# Designing a minibinder against a Bacillales DUF2019 protein

The target is a DUF2019 domain-containing protein from Bacillales, and the sequence used here may be a single domain of it.

Target sequence: MELEKIIKNCIESAIEYGVSAYEVVVNSRKTNKLYDKQYKNFKFLKKHPNGVEALFHLLEHPNLYVRYTSAIHLLSVNEKEAKEVILAVASLSESLNFDSYYLLEEWDNGNLKEYYS

The site is mostly helical and draws on two stretches of the target. One includes Ala21, Val26, Ser28, Asn32, Tyr35 and Asp36. The other presents the aromatic residues Phe98, Tyr101 and Tyr102 among the acidic Glu94, Asp99, Glu105 and Asp108. The binder has 67 residues and three helices.

Starting design: MRFSDEFYEGRAEIIDLLRQLREAEANGASEEVINSIKDDLKVGYFAMMPKDPDKAQETFEELIKPV

A model of the two together, with the target as the first chain:
């Protein structure tokens, strides 16, 4: 699959998940299905030879959900920079801010290292 | 992350209380009203965050800081 198509899929699914998780009353079944969709796309991107470079470029995407999601998948690559971006983006949204503290605690406890590697 | 119905319900309650806090602060509500909202937030936050109590207190303080 072409890199540009993989990136487009990541962007679209990150936004779709973000709207479902943070902008409406959550339907957990729908939101978890959308989570799985974006997770699959980002893992696929990361496996591409130029995927990590693409993830770093996505840290500057205009959509905050794209930036947040890309930073999560970079925790295993550059933990310090990824954490900085996660917290900076999360500070722009109260719902993301809450989730970022929960996610980073799980990461620091080692619970997410393989999952987002 | 995938979460249970219970998690999403708890998060939604915390987010709603945060919005109430911000609105109360912006409208110049009394300290009694603001502190009541903060107390409810603290109860909800610590019920959800299965973390080191000191770290949970730290992140809670950051969460409720005025914007």
């Amino acid at each position: 699959m072409e890199l540009e198509k993989i990136i487009k899929n990541c962007i679209e699914s990150a936004i779709e998940y973000g709207v479902s998780a943070y902008e409406v009353v959550v339907n957990s079944r729908k939101t978890n299905k959308l989570y799985d969709k974006q997770y699959k796309n980002f893992k696929f991107l990361k496996k591409h030879p130029n995927g990590v470079e693409a993830l770093f470029h996505l840290l500057e995407h205009p959509n905050l959900y794209v930036r947040y999601t890309s930073a999560i998948h970079l925790l295993s690559v550059n933990e310090k920079e990824a954490k900085e971006v996660i917290l900076a983006v999360a500070s722009l949204s109260e719902s993301l801010n809450f989730d970022s503290y929960y996610l980073l605690e799980e990461w620091d406890n080692g619970n997410l290292k393989e999952y987002y590697s | 992350m995938r979460f249970s119905d219970e998690f999403y319900e708890g998060r939604a309650e915390i987010i709603d209380l945060l919005r109430q806090l911000r609105e109360a602060e912006a409208n110049g509500a009394s300290e009694e009203v603001i502190n009541s909202i903060k107390d409810d937030l603290k109860v909800g936050y610590f019920a959800m965050m299965p973390k080191d109590p000191d770290k949970a207190q730290e992140t809670f303080e950051e969460l409720i800081k005025p914007v």

Every structure and outcome here is computed, and none is measured. Each variant is compared with the baseline, the best design up to that point.

## 1. Arg11→Met

Is Arg11→Met, in the binder's first helix, predicted to be deleterious or advantageous to binding? Deleterious, so the starting design remains the baseline.

Arginine forms a salt bridge with the target's Asp99, hydrogen-bonds to the backbone of its Ala21, and lies against its Tyr22 and Phe98. The methionine variant yields no reliable bound structure, so its contacts are unknown. The missing charge and hydrogen-bond donors are the likely cause.

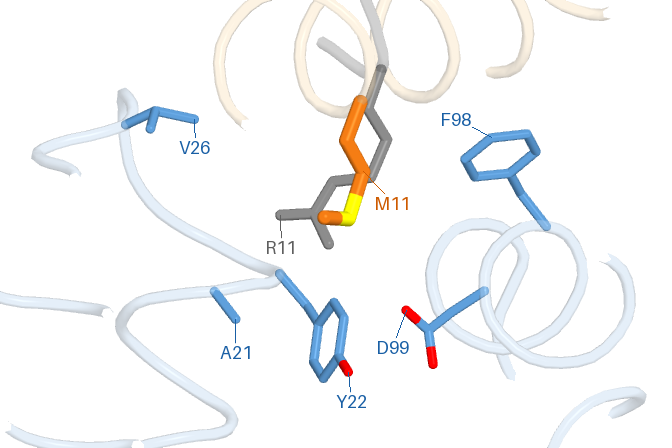
Arg11→Met is shown with the old side chain in gray, the new one in orange, and target residues including Ala21, Phe98 and Asp99 in blue. Dashes in these pictures mark polar contacts in a single prediction; a bond that most other predictions lack is treated as absent in the text.

## 2. Ala56→Thr

Which is expected to bind more tightly, the Ala56→Thr variant or the baseline? The variant, which becomes the new baseline.

Alanine, in the binder's third helix, has no consistent contact with the target. Threonine just reaches the target's Glu105, and the binder's Met49 now meets that glutamate too. The slightly larger side chain may help fill this edge of the interface.

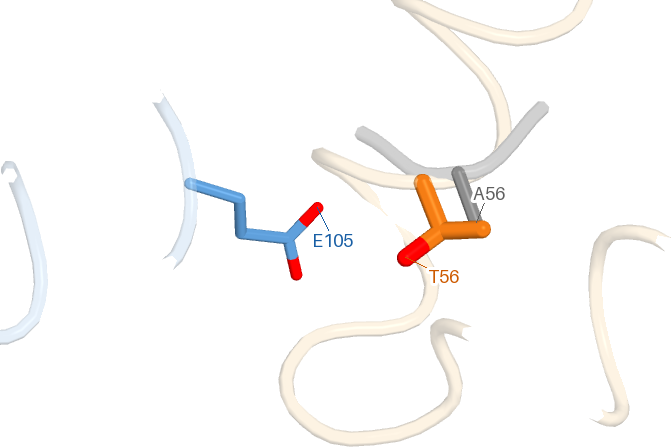
Ala56→Thr is shown with the target's Glu105.

## 3. Thr56→Gly

What would you expect Thr56→Gly to do to binding, if anything? The prediction is a large weakening, so Thr56 stays.

Glycine still grazes the target's Glu105, but contacts shift elsewhere. The binder's Met49 loses the target's Phe98 and Tyr101, and binder Met1 loses target Tyr102, although binder Leu63 gains Phe98. Glycine's flexibility may loosen the third helix and the packing around it.

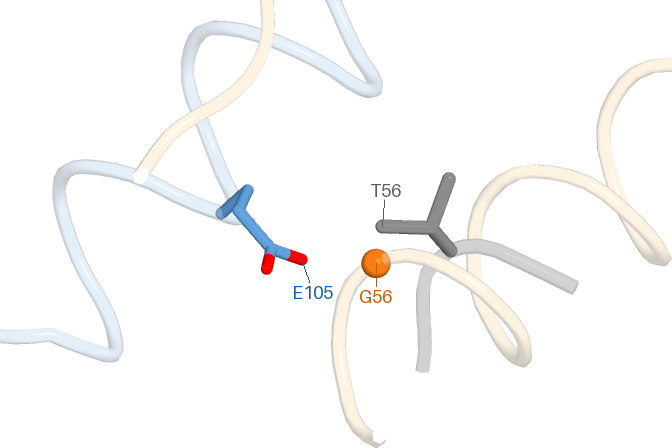
Thr56→Gly appears beside the target's Glu105.

## 4. Ile14→Asn

Is predicted binding worse or better with Ile14→Asn? Worse, and isoleucine is retained.

Both side chains reach from the binder's first helix to the target's Phe98, so the contacts alone do not explain the result. A polar amide is probably a poorer partner for a phenyl ring than a branched hydrocarbon is.

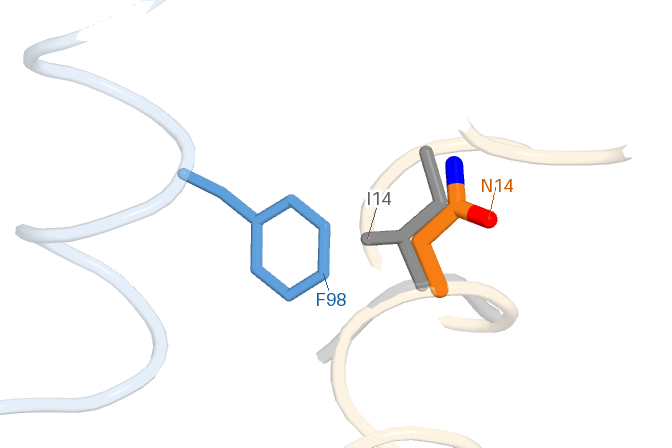
Ile14→Asn is drawn with the target's Phe98.

## 5. Phe3→Pro

Does Phe3→Pro, in the binder's opening loop, harm or help modelled binding? It harms it, and the baseline stands.

Phenylalanine rests on the target's Tyr102 while its backbone hydrogen-bonds to the target's Asn32. Proline gives up both and touches target Tyr35 instead. Its rigid ring and missing backbone NH may reshape the loop. Gains elsewhere, including a salt bridge from binder Arg22 to target Glu94, do not compensate.

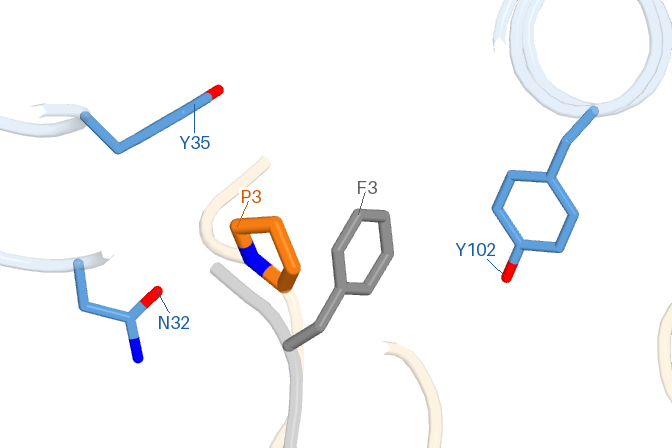
Phe3→Pro is shown with the target's Asn32, Tyr35 and Tyr102.

## 6. Tyr8→Thr

Compare the Tyr8→Thr variant with the baseline: which is predicted to bind more tightly? Neither; they look about equivalent, and Tyr8 is kept.

From the binder's first helix, tyrosine covers the target's Val26, Ser28 and Thr31 and hydrogen-bonds to its Asn32. Threonine keeps only Val26. Meanwhile the binder's Phe3 leaves the target's Tyr102 for its Ala21 and Val26, which may make up for the smaller side chain.

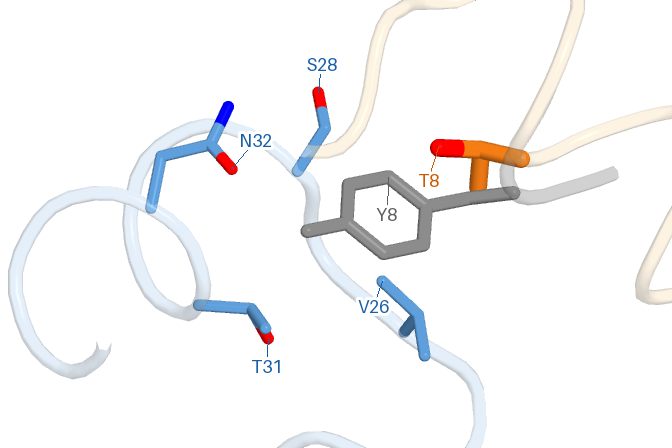
Tyr8→Thr appears with the target's Val26, Ser28, Thr31 and Asn32.

## 7. Tyr8→Gln

What is Tyr8→Gln expected to do to the strength of binding? Weaken it greatly, so the mutation is dropped.

Glutamine preserves the contact with the target's Ser28 and the hydrogen bond to its Asn32, but loses its Val26 and Thr31. The binder's Phe3 also loses its backbone bond to Asn32. Since threonine keeps Val26 and is tolerated, nonpolar contact there may matter more than a side-chain hydrogen bond.

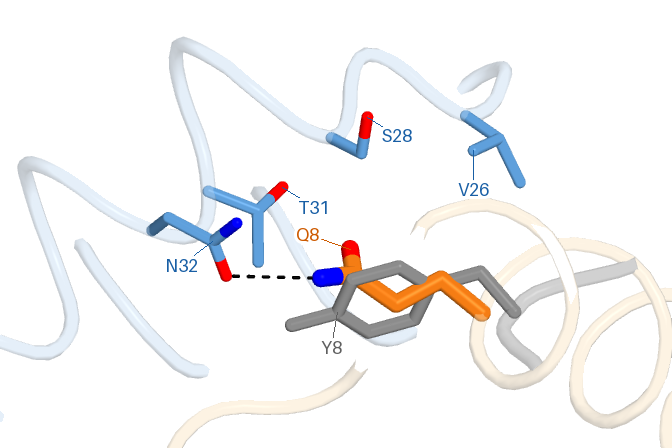
Tyr8→Gln is drawn with the target's Val26, Ser28, Thr31 and Asn32.

## 8. Thr59→Ala

Is computed binding better or worse with Thr59→Ala? Worse, so Thr59 remains.

Both residues touch the target's Tyr101 from the binder's third helix. With alanine, however, binder Leu63 loses that ring and binder Met49 loses target Glu105, despite new contacts elsewhere. Removing threonine's hydroxyl and methyl groups may alter how the helix sits.

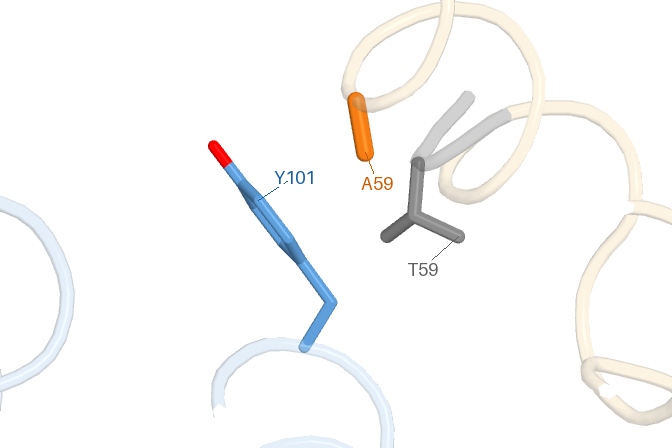
Thr59→Ala is shown beside the target's Tyr101.

## 9. Thr56→Arg

Is Thr56→Arg expected to be advantageous or deleterious? Strongly deleterious, and the baseline is unchanged.

Arginine could in principle pair with the target's Glu105, which threonine brushes, but it makes no lasting contact with the target. That small difference hardly explains so large a drop. The long side chain may simply fit poorly here.

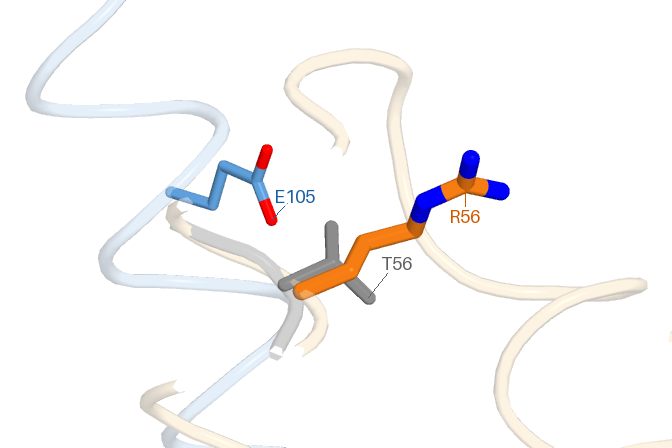
Thr56→Arg appears with the target's Glu105.

## 10. Leu63→Phe

Between the Leu63→Phe variant and the baseline, which has the tighter predicted binding? The variant, by a wide margin. The baseline now carries Ala56→Thr/Leu63→Phe.

Leucine, late in the binder's third helix, touches the target's Asn97 and Tyr101. Phenylalanine keeps Tyr101 and trades Asn97 for the target's Phe98. Its broad ring probably fits this aromatic surface more fully. Elsewhere, binder Asp52 gains a backbone hydrogen bond to target Glu105, while binder Met49 loses contact with that glutamate.

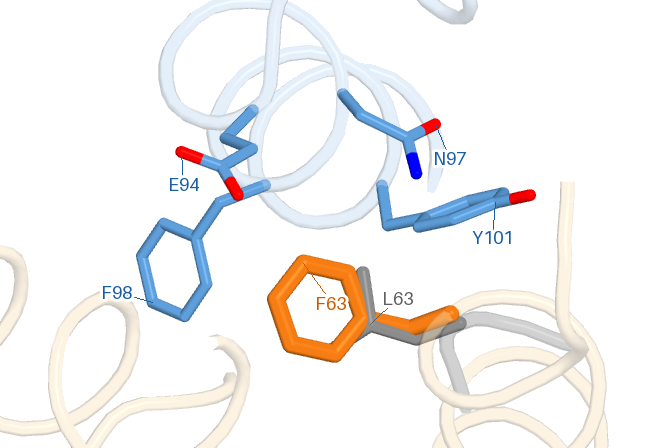
Leu63→Phe is drawn with the target's Glu94, Asn97, Phe98 and Tyr101.

## 11. Arg2→Tyr

What, if anything, would you expect from Arg2→Tyr? Binding is predicted to weaken, so Arg2 stays.

In the binder's opening loop, arginine lies along the target's Asn32 and Tyr35 and forms a salt bridge with its Asp36. Tyrosine keeps these neighbors but offers Asp36 a neutral hydrogen bond, which seems a poor substitute for the charge pair.

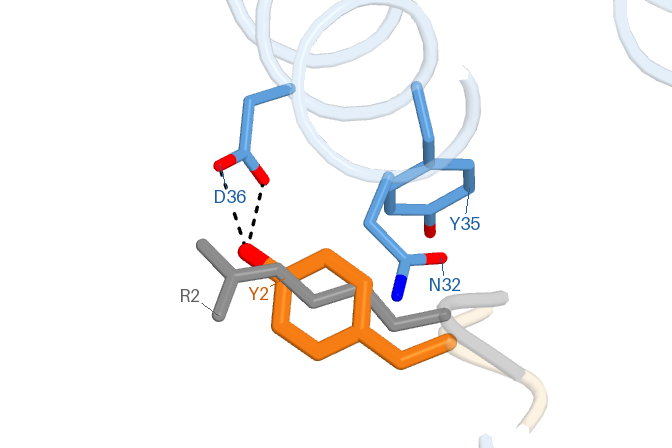
Arg2→Tyr is shown with the target's Asn32, Tyr35 and Asp36.

## 12. Tyr8→His

Is modelled binding worse or better with Tyr8→His? Worse, and tyrosine is retained.

In the current baseline, Tyr8 contacts the target's Val26 and Ser28, and histidine does the same. Its more polar ring may suit the valine less well. Other contacts shift too: binder Arg11 and Arg19 no longer nestle against target Asp99 and Glu94, respectively.

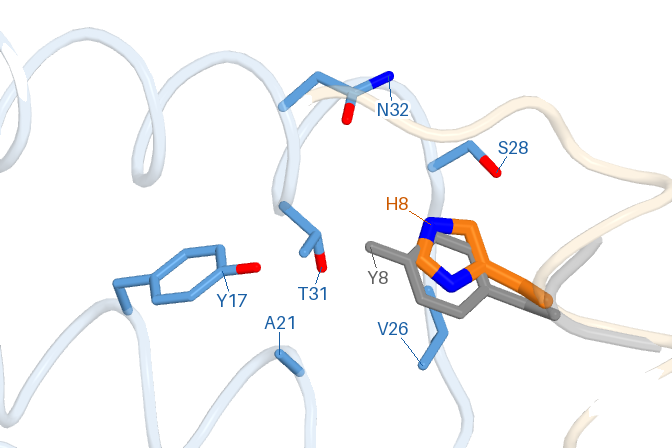
Tyr8→His appears among target residues including Val26, Ser28 and Asn32.

## 13. Phe3→Ile

Does Phe3→Ile help or harm predicted binding? It harms it, so Phe3 remains.

Isoleucine preserves the backbone hydrogen bond to the target's Asn32 but loses contact with its Tyr102. Proline also loses that contact, which suggests that the aromatic side chain contributes something the backbone bond cannot supply.

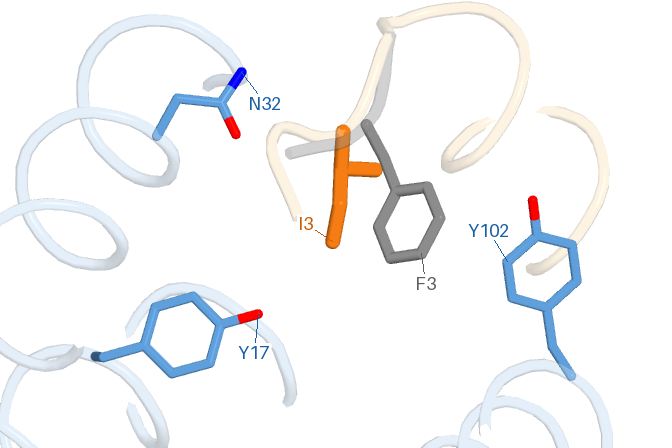
Phe3→Ile is drawn with the target's Tyr17, Asn32 and Tyr102.

## 14. Thr59→Ser

Which is expected to hold the target more tightly, the Thr59→Ser variant or the baseline? Neither; they come out much the same, and Thr59 is kept.

Serine maintains the contact with the target's Tyr101, though binder Asp52 loses its backbone bond to target Glu105. Alanine fares worse at this position, so the hydroxyl may matter more than the methyl, although the two variants have different baselines.

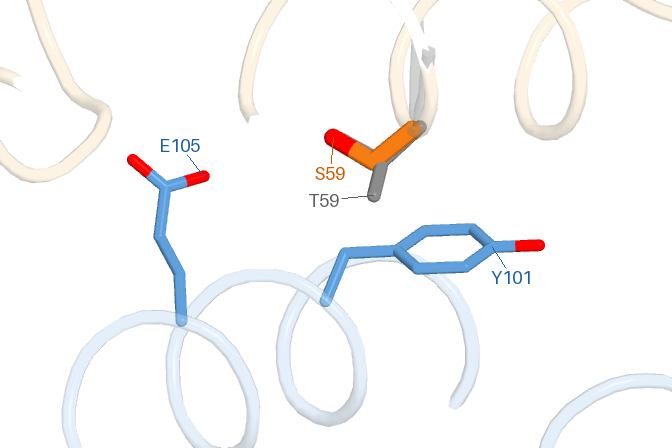
Thr59→Ser is shown with the target's Tyr101 and Glu105.

## 15. Glu62→Asp

What is Glu62→Asp predicted to do to binding? Weaken it, so the baseline stands.

Glutamate, in the binder's third helix, only skims the target's Tyr101. Aspartate meets it more fully, and binder Lys55 gains packing against target Asp108. These added contacts do not explain the loss. Aspartate's lower tendency to form helices is one possible reason.

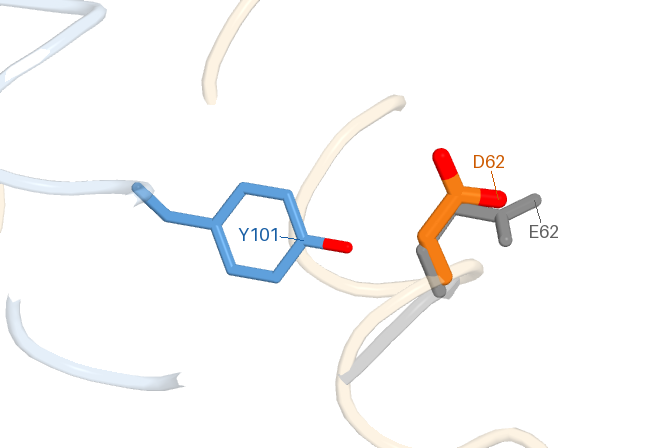
Glu62→Asp appears beside the target's Tyr101.

## 16. Tyr8→Phe

Is computed binding better or worse with Tyr8→Phe? Neither; it is essentially unchanged, and Tyr8 stays.

Phenylalanine touches the target's Val26 and Ser28 just as tyrosine does, so the hydroxyl looks dispensable. The backbone bond from binder Asp52 to target Glu105 again disappears without evident cost.

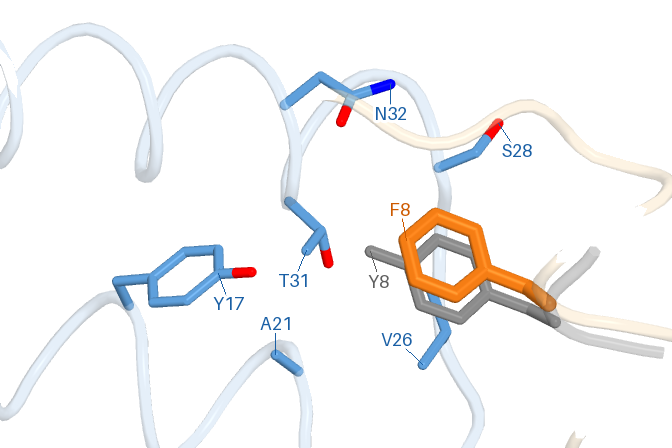
Tyr8→Phe is drawn among target residues including Val26, Ser28 and Asn32.

## The resulting design

The best design overall is Ala56→Thr/Leu63→Phe, predicted to bind far better than the starting design. Its interface is modelled with confidence and includes a hydrogen bond from binder Thr56 to target Glu105.

Final sequence: MRFSDEFYEGRAEIIDLLRQLREAEANGASEEVINSIKDDLKVGYFAMMPKDPDKTQETFEEFIKPV

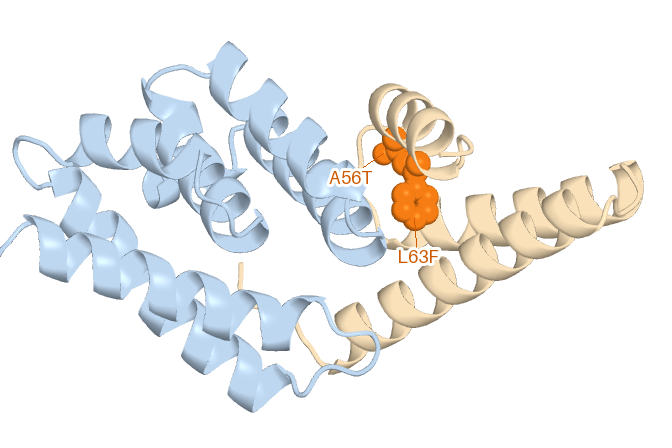
The whole final complex shows the target in pale blue and the binder in pale orange, with the binder's Thr56 and Phe63 side chains as orange spheres.

## What this target wants from a binder

The predictions favor hydrophobic and aromatic cover for the target's Phe98, Tyr101 and Tyr102. On the binder, that means phenylalanine at position 63, the source of the largest gain, phenylalanine at 3, and a nonpolar residue such as isoleucine at 14. The binder's Phe7, Tyr45, Met48, Met49 and Pro50 also line this patch, but no variant tests them.

Around the patch, the predictions favor arginine at binder positions 2 and 11, paired with the target's Asp36 and Asp99. Small hydroxyl-bearing residues suit the binder's third helix: threonine at 56, and threonine or serine at 59. Binder position 8 accepts tyrosine, phenylalanine or threonine, each offering nonpolar surface to the target's Val26.

The predictions argue against giving up either arginine's salt bridge, and against a binder with proline or isoleucine at 3, glutamine or histidine at 8, asparagine at 14, glycine or arginine at 56, alanine at 59, or aspartate at 62.